# Fitting a nanobody to a response regulator

An arginine projects from an acidic helix of the target, a response regulator from Oligoflexus sp. Beside that helix runs a strand with an exposed backbone edge.

Target sequence: MIGEFIILAQSIFWREHFNRQLYRRGCQVNFLFVDDEPEILEWYVDLFRFMAPEAKLTMAADGRAALESCRSTHFSLIVTDCNMPNMDGMEFIRHLRSEDNLSRAAPVIIASGRDLPMDFIAKYDNVHEIQKPIHGQILLKLSSKLTKIPIF

Starting nanobody: QVQLVESGGGLVQPGGSLRLSCAASGIDFRIASMGWYRQAPGKQRELVARSTSSGSTRYADSVKGRFTISRDNDKSTVYLQMNSLKPEDTAVYYCNIFPFSGVTFTYDDSWGQGTQVTVSS

This is the structural model for those sequences.
Amino acid sequence: MIGEFIILAQSIFWREHFNRQLYRRGCQVNFLFVDDEPEILEWYVDLFRFMAPEAKLTMAADGRAALESCRSTHFSLIVTDCNMPNMDGMEFIRHLRSEDNLSRAAPVIIASGRDLPMDFIAKYDNVHEIQKPIHGQILLKLSSKLTKIPIF
Amino acid sequence: QVQLVESGGGLVQPGGSLRLSCAASGIDFRIASMGWYRQAPGKQRELVARSTSSGSTRYADSVKGRFTISRDNDKSTVYLQMNSLKPEDTAVYYCNIFPFSGVTFTYDDSWGQGTQVTVSS
């Protein structure tokens, strides 16, 4: 209760300062969430909608859809599941980093139920693993660190 | 283009019941995930109940067993049946709809005006 008030007040002050910087630069902040389970995508939106109100939130059902979105939109953050149909998270990251698109260097958080291959993590820059089950506060703090956007 | 209109709030005594409605337009209601939220004075808006696109329902612990979310796809309307109301349920109640239907969707955080529920002893 009291902590919720403090978090909200900090978010309001931080948001106003952040908005001025974005307006000056003319940048739209976009986040991409990739998971084949609609309920997980809804959870991401509920988690981020109040904590990062200036970001537009895009959801994609698999890596193929995510990659297509990255061709037309610059994302400041991408959060992807590992196991998905059509194109899984690892294959998505491979294409994202190797093909021409607007999000080629974007920070990627990949959520996995088990350790990813060590050679995959070492091969691709700015890819960060988070273990399932995902804890919202940990995800918010990591997202804020990677994007340099105040997310509380 | 999505429009949300909440209704059904009012003043009620503790132990009473209310039924909230949220009429939506501009979306395909059958594939939407829907949520009811509330905001008490000086507090952050919180999730009360969710009806997911798969048909599952979820409730905040504080309302489990007392509140029931439902939908009528033909009327593009989501409902919140609130029973055994308590003074701490006093808040403005909002609905929000997630029309994720395809391969991608960009969320637009649009809220209606809400409907006031006041539970006073």

Numbering is sequential along each chain, not by antibody convention. Every structure, gain, loss and tie here is computed rather than measured. Each candidate is compared with the parent sequence, the best design so far. Replaced residues belong to the binder, and their contact partners to the target.

## 1. S33R and N96W

Ser33 in CDR1 hydrogen-bonds to target Glu42, and Asn96 in CDR3 to Arg49. The candidate comes out behind in the prediction, with no reliable placement. Either larger side chain could crowd the helix.

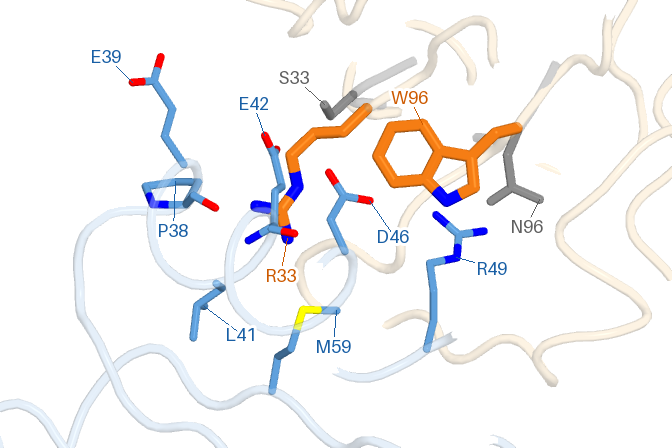
S33R and N96W overlaid on the parent's pose, with old side chains gray, new ones orange, and target residues, including Glu42 and Arg49, blue. Only one of the repeated predictions is pictured each time, with dashes for its possible hydrogen bonds; the text goes by what most predictions agree on, which may be fewer bonds.

## 2. F100R

Phe100 in CDR3 rests against target Leu41 and Met59. The prediction is about level, so the parent stays. Arginine touches Pro38 instead, and binder Thr104 leaves Ala60 and Ala65. The contacts do not explain why these losses are tolerated.

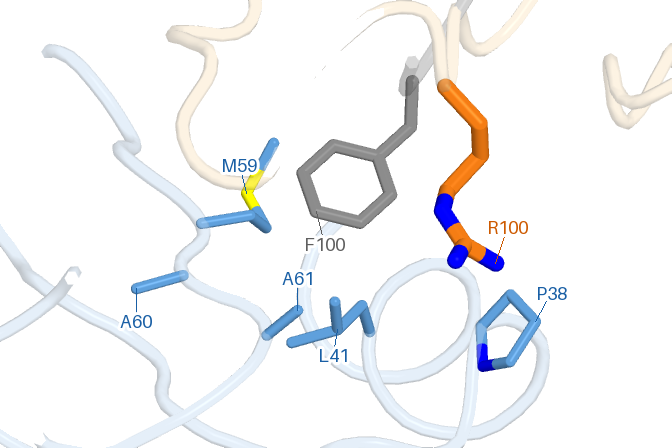
F100R beside target Pro38, Leu41 and Met59.

## 3. Y107L

Tyr107 in CDR3 contacts target Val45, Arg49 and Leu57, hydrogen-bonds to Arg49, and pairs backbones with Leu57. The replacement comes out far ahead in the prediction and enters the parent sequence.

Leucine keeps the backbone pairing and the packing against Arg49 and Leu57. Binder Ser53 gains hydrogen bonds to Glu42, while binder Asp109 loses its salt bridge to Arg49. The smaller side chain may let the nanobody settle better against the helix.

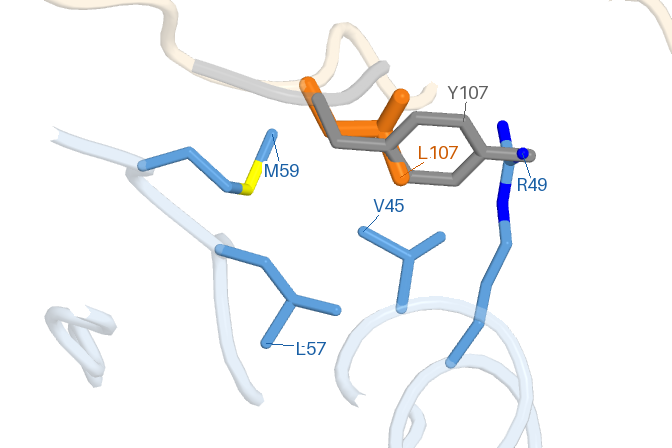
Y107L among target Val45, Arg49 and Leu57.

## 4. F100W, T106K and L107Y

Phe100 now touches target Leu41 and Ala61, Thr106 hydrogen-bonds to Thr58, and Leu107 meets Arg49 and Leu57. The prediction puts this candidate far behind. Tryptophan finds nonpolar partners, but lysine loses the Thr58 hydrogen bond. Several contact changes from candidate 3 reverse, suggesting that tyrosine contributes to the loss.

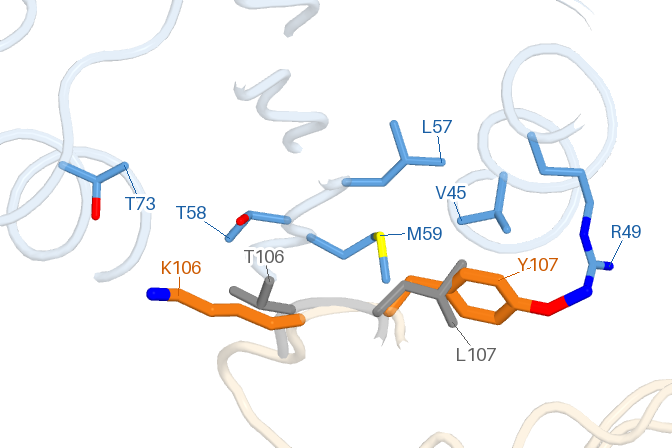
L107Y and T106K near target Arg49, Leu57 and Thr58.

## 5. S53H, S56K and L107S

In CDR2, Ser53 and Ser56 hydrogen-bond to target Glu42 and Glu39, respectively; Leu107 lies against Arg49 and Leu57. The trio falls far behind in the prediction, and its pose is uncertain. Crowding at the glutamates or lost leucine packing could be responsible.

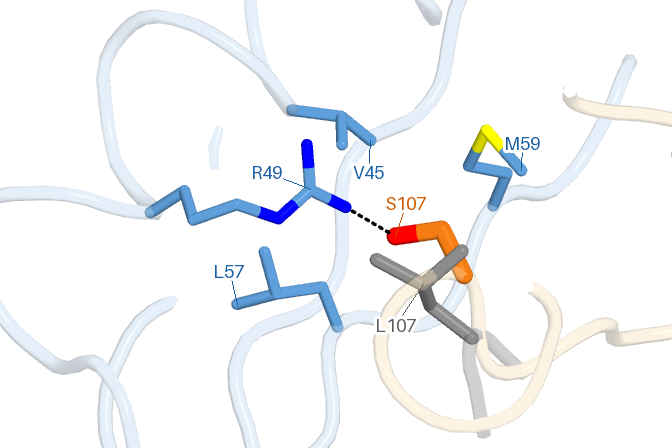
L107S near target Arg49 and Leu57.

## 6. T52S and V103E

Thr52 in CDR2 hydrogen-bonds to target Glu39. Val103 in CDR3 touches Ala65 and pairs backbones with Ala61. This candidate comes out ahead in the prediction, and both replacements carry forward.

Ser52 still touches Glu39 but bonds to Glu42, while Glu103 keeps the backbone pairing. Its charge may suit nearby target Arg64, although neither replacement is tested alone.

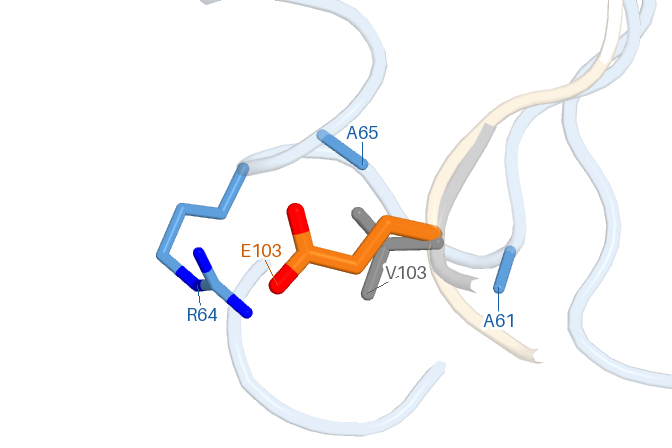
V103E beside target Ala61, Arg64 and Ala65.

## 7. S33H

Ser33 both touches and hydrogen-bonds to target Glu42. Histidine lands far behind in the prediction. The hydrogen bond survives, but the packing goes, as do framework contacts with target Asp46 and Phe50. The ring probably needs more room than this position offers.

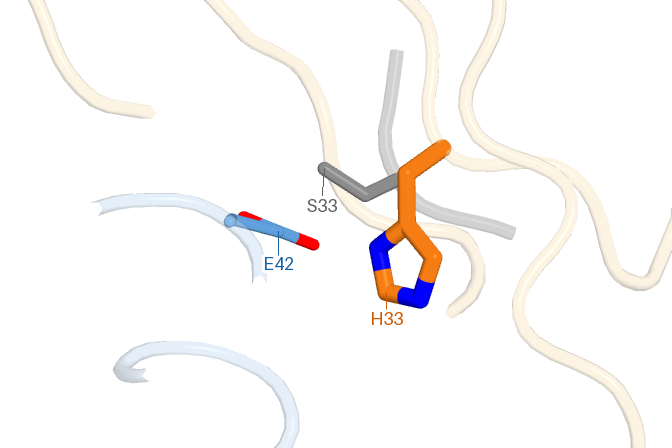
S33H facing target Glu42.

## 8. S33N and F105L

Ser33 engages target Glu42, while Phe105 in CDR3 lies against Met59 and bonds to its backbone. In the prediction, the pair comes out far behind. No dependable pose emerges; added bulk at 33 and reduced nonpolar surface at 105 are both plausible causes.

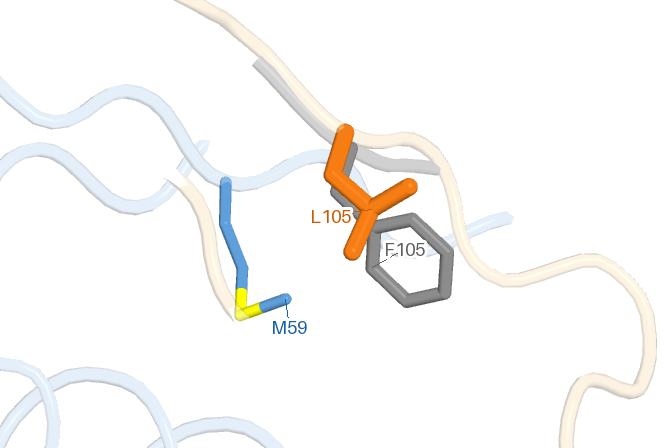
F105L beside target Met59.

## 9. S54A, S56T and F100L

Both CDR2 serines hydrogen-bond to target Glu39, and Phe100 contacts Leu41, Met59 and Ala61. The candidate trails far behind in the prediction. Ala54 and Thr56 only graze Glu39, while Leu100 meets Pro38, Leu41 and Glu42. Losing both hydrogen bonds to the carboxylate may be costly.

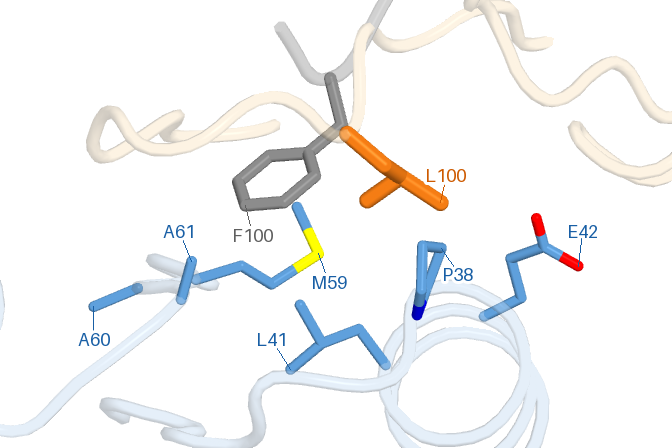
F100L near target Pro38, Leu41 and Glu42.

## 10. S52A, R58F and L107Y

Ser52 bonds to target Glu42, Arg58 in CDR2 forms a salt bridge with Asp46, and Leu107 contacts Arg49 and Leu57. Together the replacements come out far behind in the prediction, without a trustworthy pose. The missing hydroxyl, missing charge and restored tyrosine could each contribute.

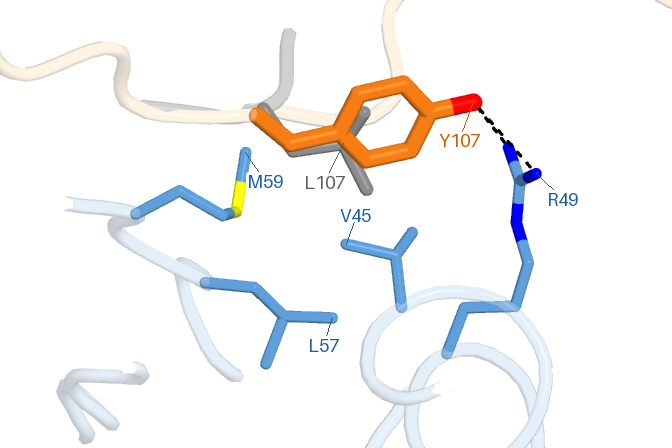
L107Y near target Val45, Arg49 and Leu57.

## 11. F98K

Phe98 in CDR3 covers target Glu42 and Val45. The prediction places lysine far behind. The binder's placement becomes uncertain, perhaps because a flexible, charged chain cannot reproduce the ring's broad packing surface.

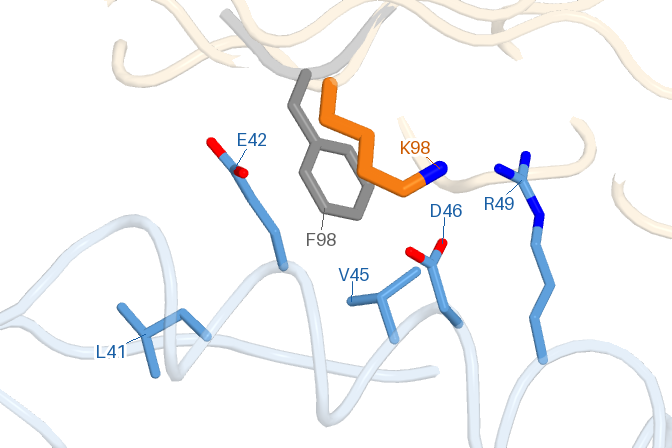
F98K overlaid on the parent's pose near target Glu42 and Val45.

## 12. F98R

The same ring, against target Glu42 and Val45, now becomes arginine. This candidate also comes out far behind in the prediction. Arg98 touches Val45 and forms salt bridges with Glu42 and Asp46, yet framework hydrogen bonds to target Arg49 and Phe50 disappear. Charge pairing apparently cannot replace the ring's fit.

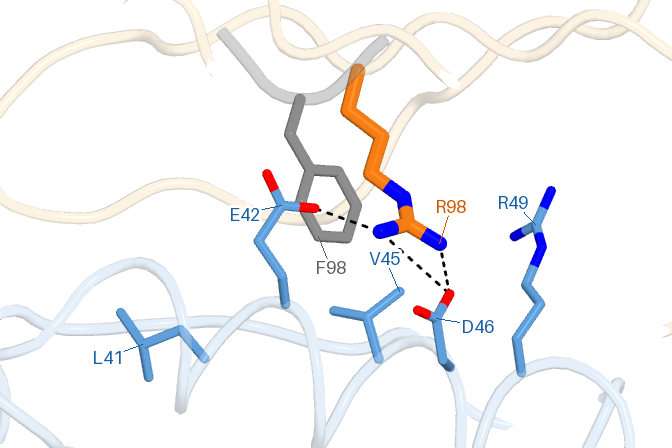
F98R among target Glu42, Val45 and Asp46.

## 13. R58K and L107Y

Arg58 pairs with target Asp46, and Leu107 rests on Arg49 and Leu57. The result is far behind in the prediction, with no settled pose. Lysine preserves charge but has less reach; tyrosine, already disfavored at 107, obscures its effect.

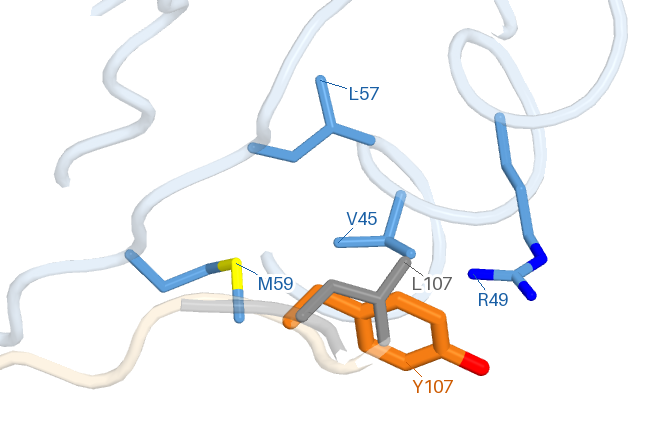
L107Y beside target Arg49 and Leu57.

## 14. R58I

Here only Arg58, the salt-bridge partner of target Asp46, changes. Isoleucine comes out far behind in the prediction. It scarcely reaches Asp46, and binder Ser52 loses its bond to Glu42. This position appears to need length, positive charge or both.

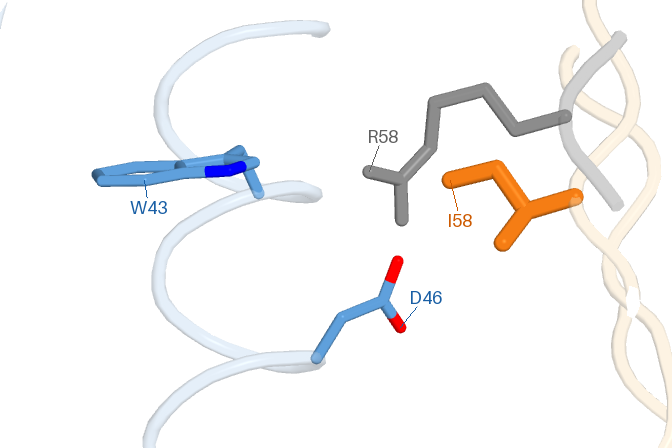
R58I near target Trp43 and Asp46.

## 15. T104Y

Thr104 in CDR3 sits against target Ala60 and Ala65. The candidate roughly ties in the prediction, and threonine stays. Tyrosine keeps Ala60 and reaches Thr58, Glu68 and Ser69, but covering this largely polar surface seems to add little.

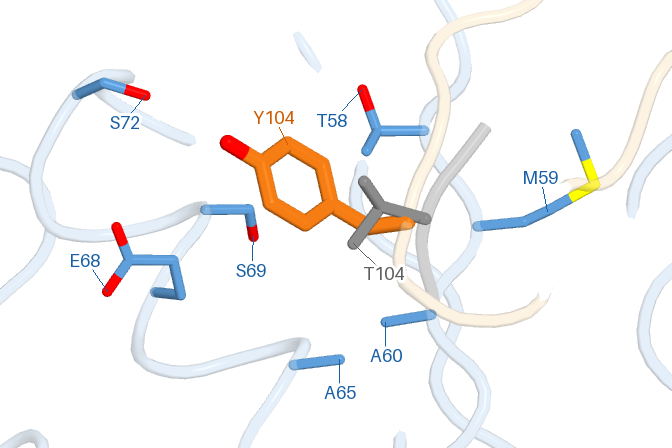
T104Y near target Thr58, Ala60, Glu68 and Ser69.

## 16. S54A, P99V and F100L

Ser54 bonds to target Glu39, Pro99 in CDR3 has no persistent partner, and Phe100 touches Leu41, Met59 and Ala61. The combination comes out ahead in the prediction and becomes the parent sequence.

Ala54 rests against Glu39, and Leu100 against Pro38, Leu41 and Met59. Binder Leu107 gains Val45, and the backbone of binder Asp108 bonds to Arg49. Candidate 9 shares S54A and F100L, so the difference lies in keeping Ser56, introducing Val99, or both. Valine makes no lasting contact, but removing proline's backbone constraint may help the loop settle.

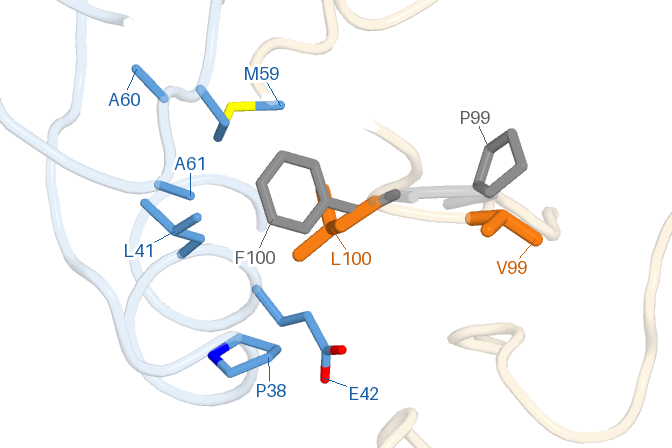
F100L and P99V with target Pro38, Leu41 and Met59.

## 17. A54S, L100D and F105M

Ala54 touches target Glu39, Leu100 spans Pro38, Leu41 and Met59, and Phe105 lies on Met59. The prediction leaves this candidate far behind. Ser54 regains its hydrogen bond and Met105 preserves the Met59 contacts, but Asp100 retains only Pro38. A carboxylate beside this nonpolar patch is a likely, though unisolated, cause.

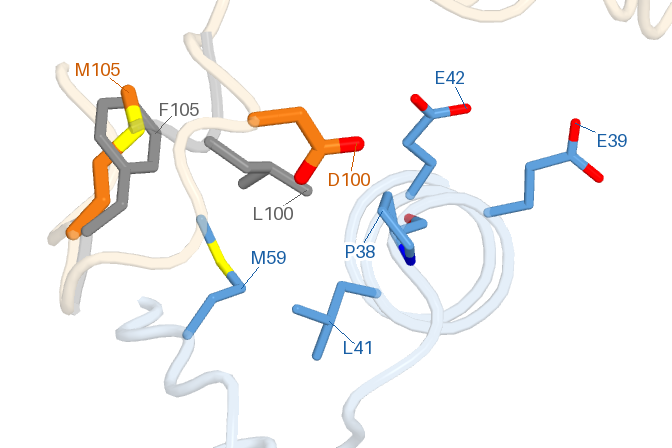
F105M and L100D near target Pro38, Leu41 and Met59.

## 18. S53D and D108E

Ser53 hydrogen-bonds to target Glu42 through side chain and backbone, and the Asp108 backbone in CDR3 bonds to Arg49. This pair comes out behind in the prediction. Asp53 brings a negative charge close to Glu42, while Glu108 merely brushes Lys56. Repulsion and lost hydrogen bonds probably both matter.

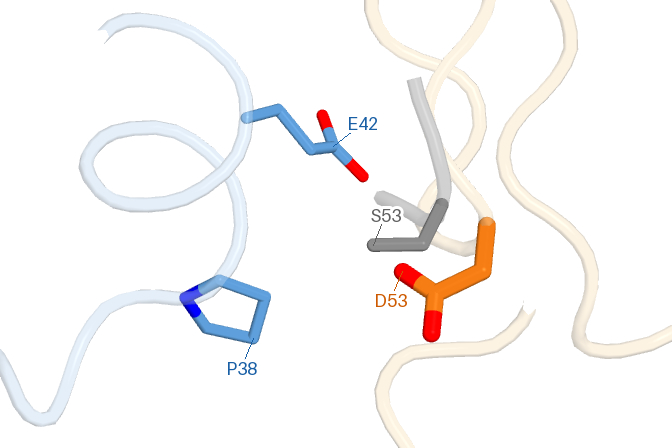
S53D beside target Pro38 and Glu42.

## What the target wants from a binder

Candidate 16 is the best design overall. Carrying T52S, S54A, P99V, F100L, V103E and Y107L, it comes out far ahead of the start in the prediction, with a confidently modelled interface.

Final nanobody: QVQLVESGGGLVQPGGSLRLSCAASGIDFRIASMGWYRQAPGKQRELVARSSSAGSTRYADSVKGRFTISRDNDKSTVYLQMNSLKPEDTAVYYCNIFVLSGETFTLDDSWGQGTQVTVSS

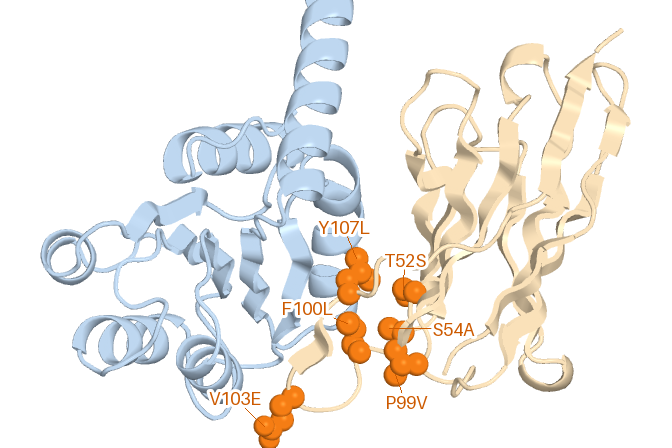
The final complex, with the target pale blue, the binder pale orange, and side chains that differ from the start as orange spheres.

Along the acidic helix, the predictions favor small hydrogen-bond donors: binder Ser33, Ser52, Ser53 and Ser56 around target Glu39 and Glu42. They also favor binder Arg58 opposite Asp46 and the ring of binder Phe98 over Val45. The framework completes this face around target Arg49 and Phe50.

Along the strand, binder positions 103, 105 and 107 pair backbones with target Ala61, Met59 and Leu57. Leucine in place of tyrosine at 107 is the clearest predicted gain. Binder Glu103 bridges to Arg64 in the final model, and Leu100 suits the nonpolar patch, although arginine at 100 is tolerated in the starting design.

The predictions discourage larger residues at 33, positive charges at 98 and isoleucine at 58. Acids at 53 and 100 also look unfavorable, though they are tested only in combination. Extra contacts, even salt bridges, do not ensure a predicted gain when the surrounding fit is disturbed.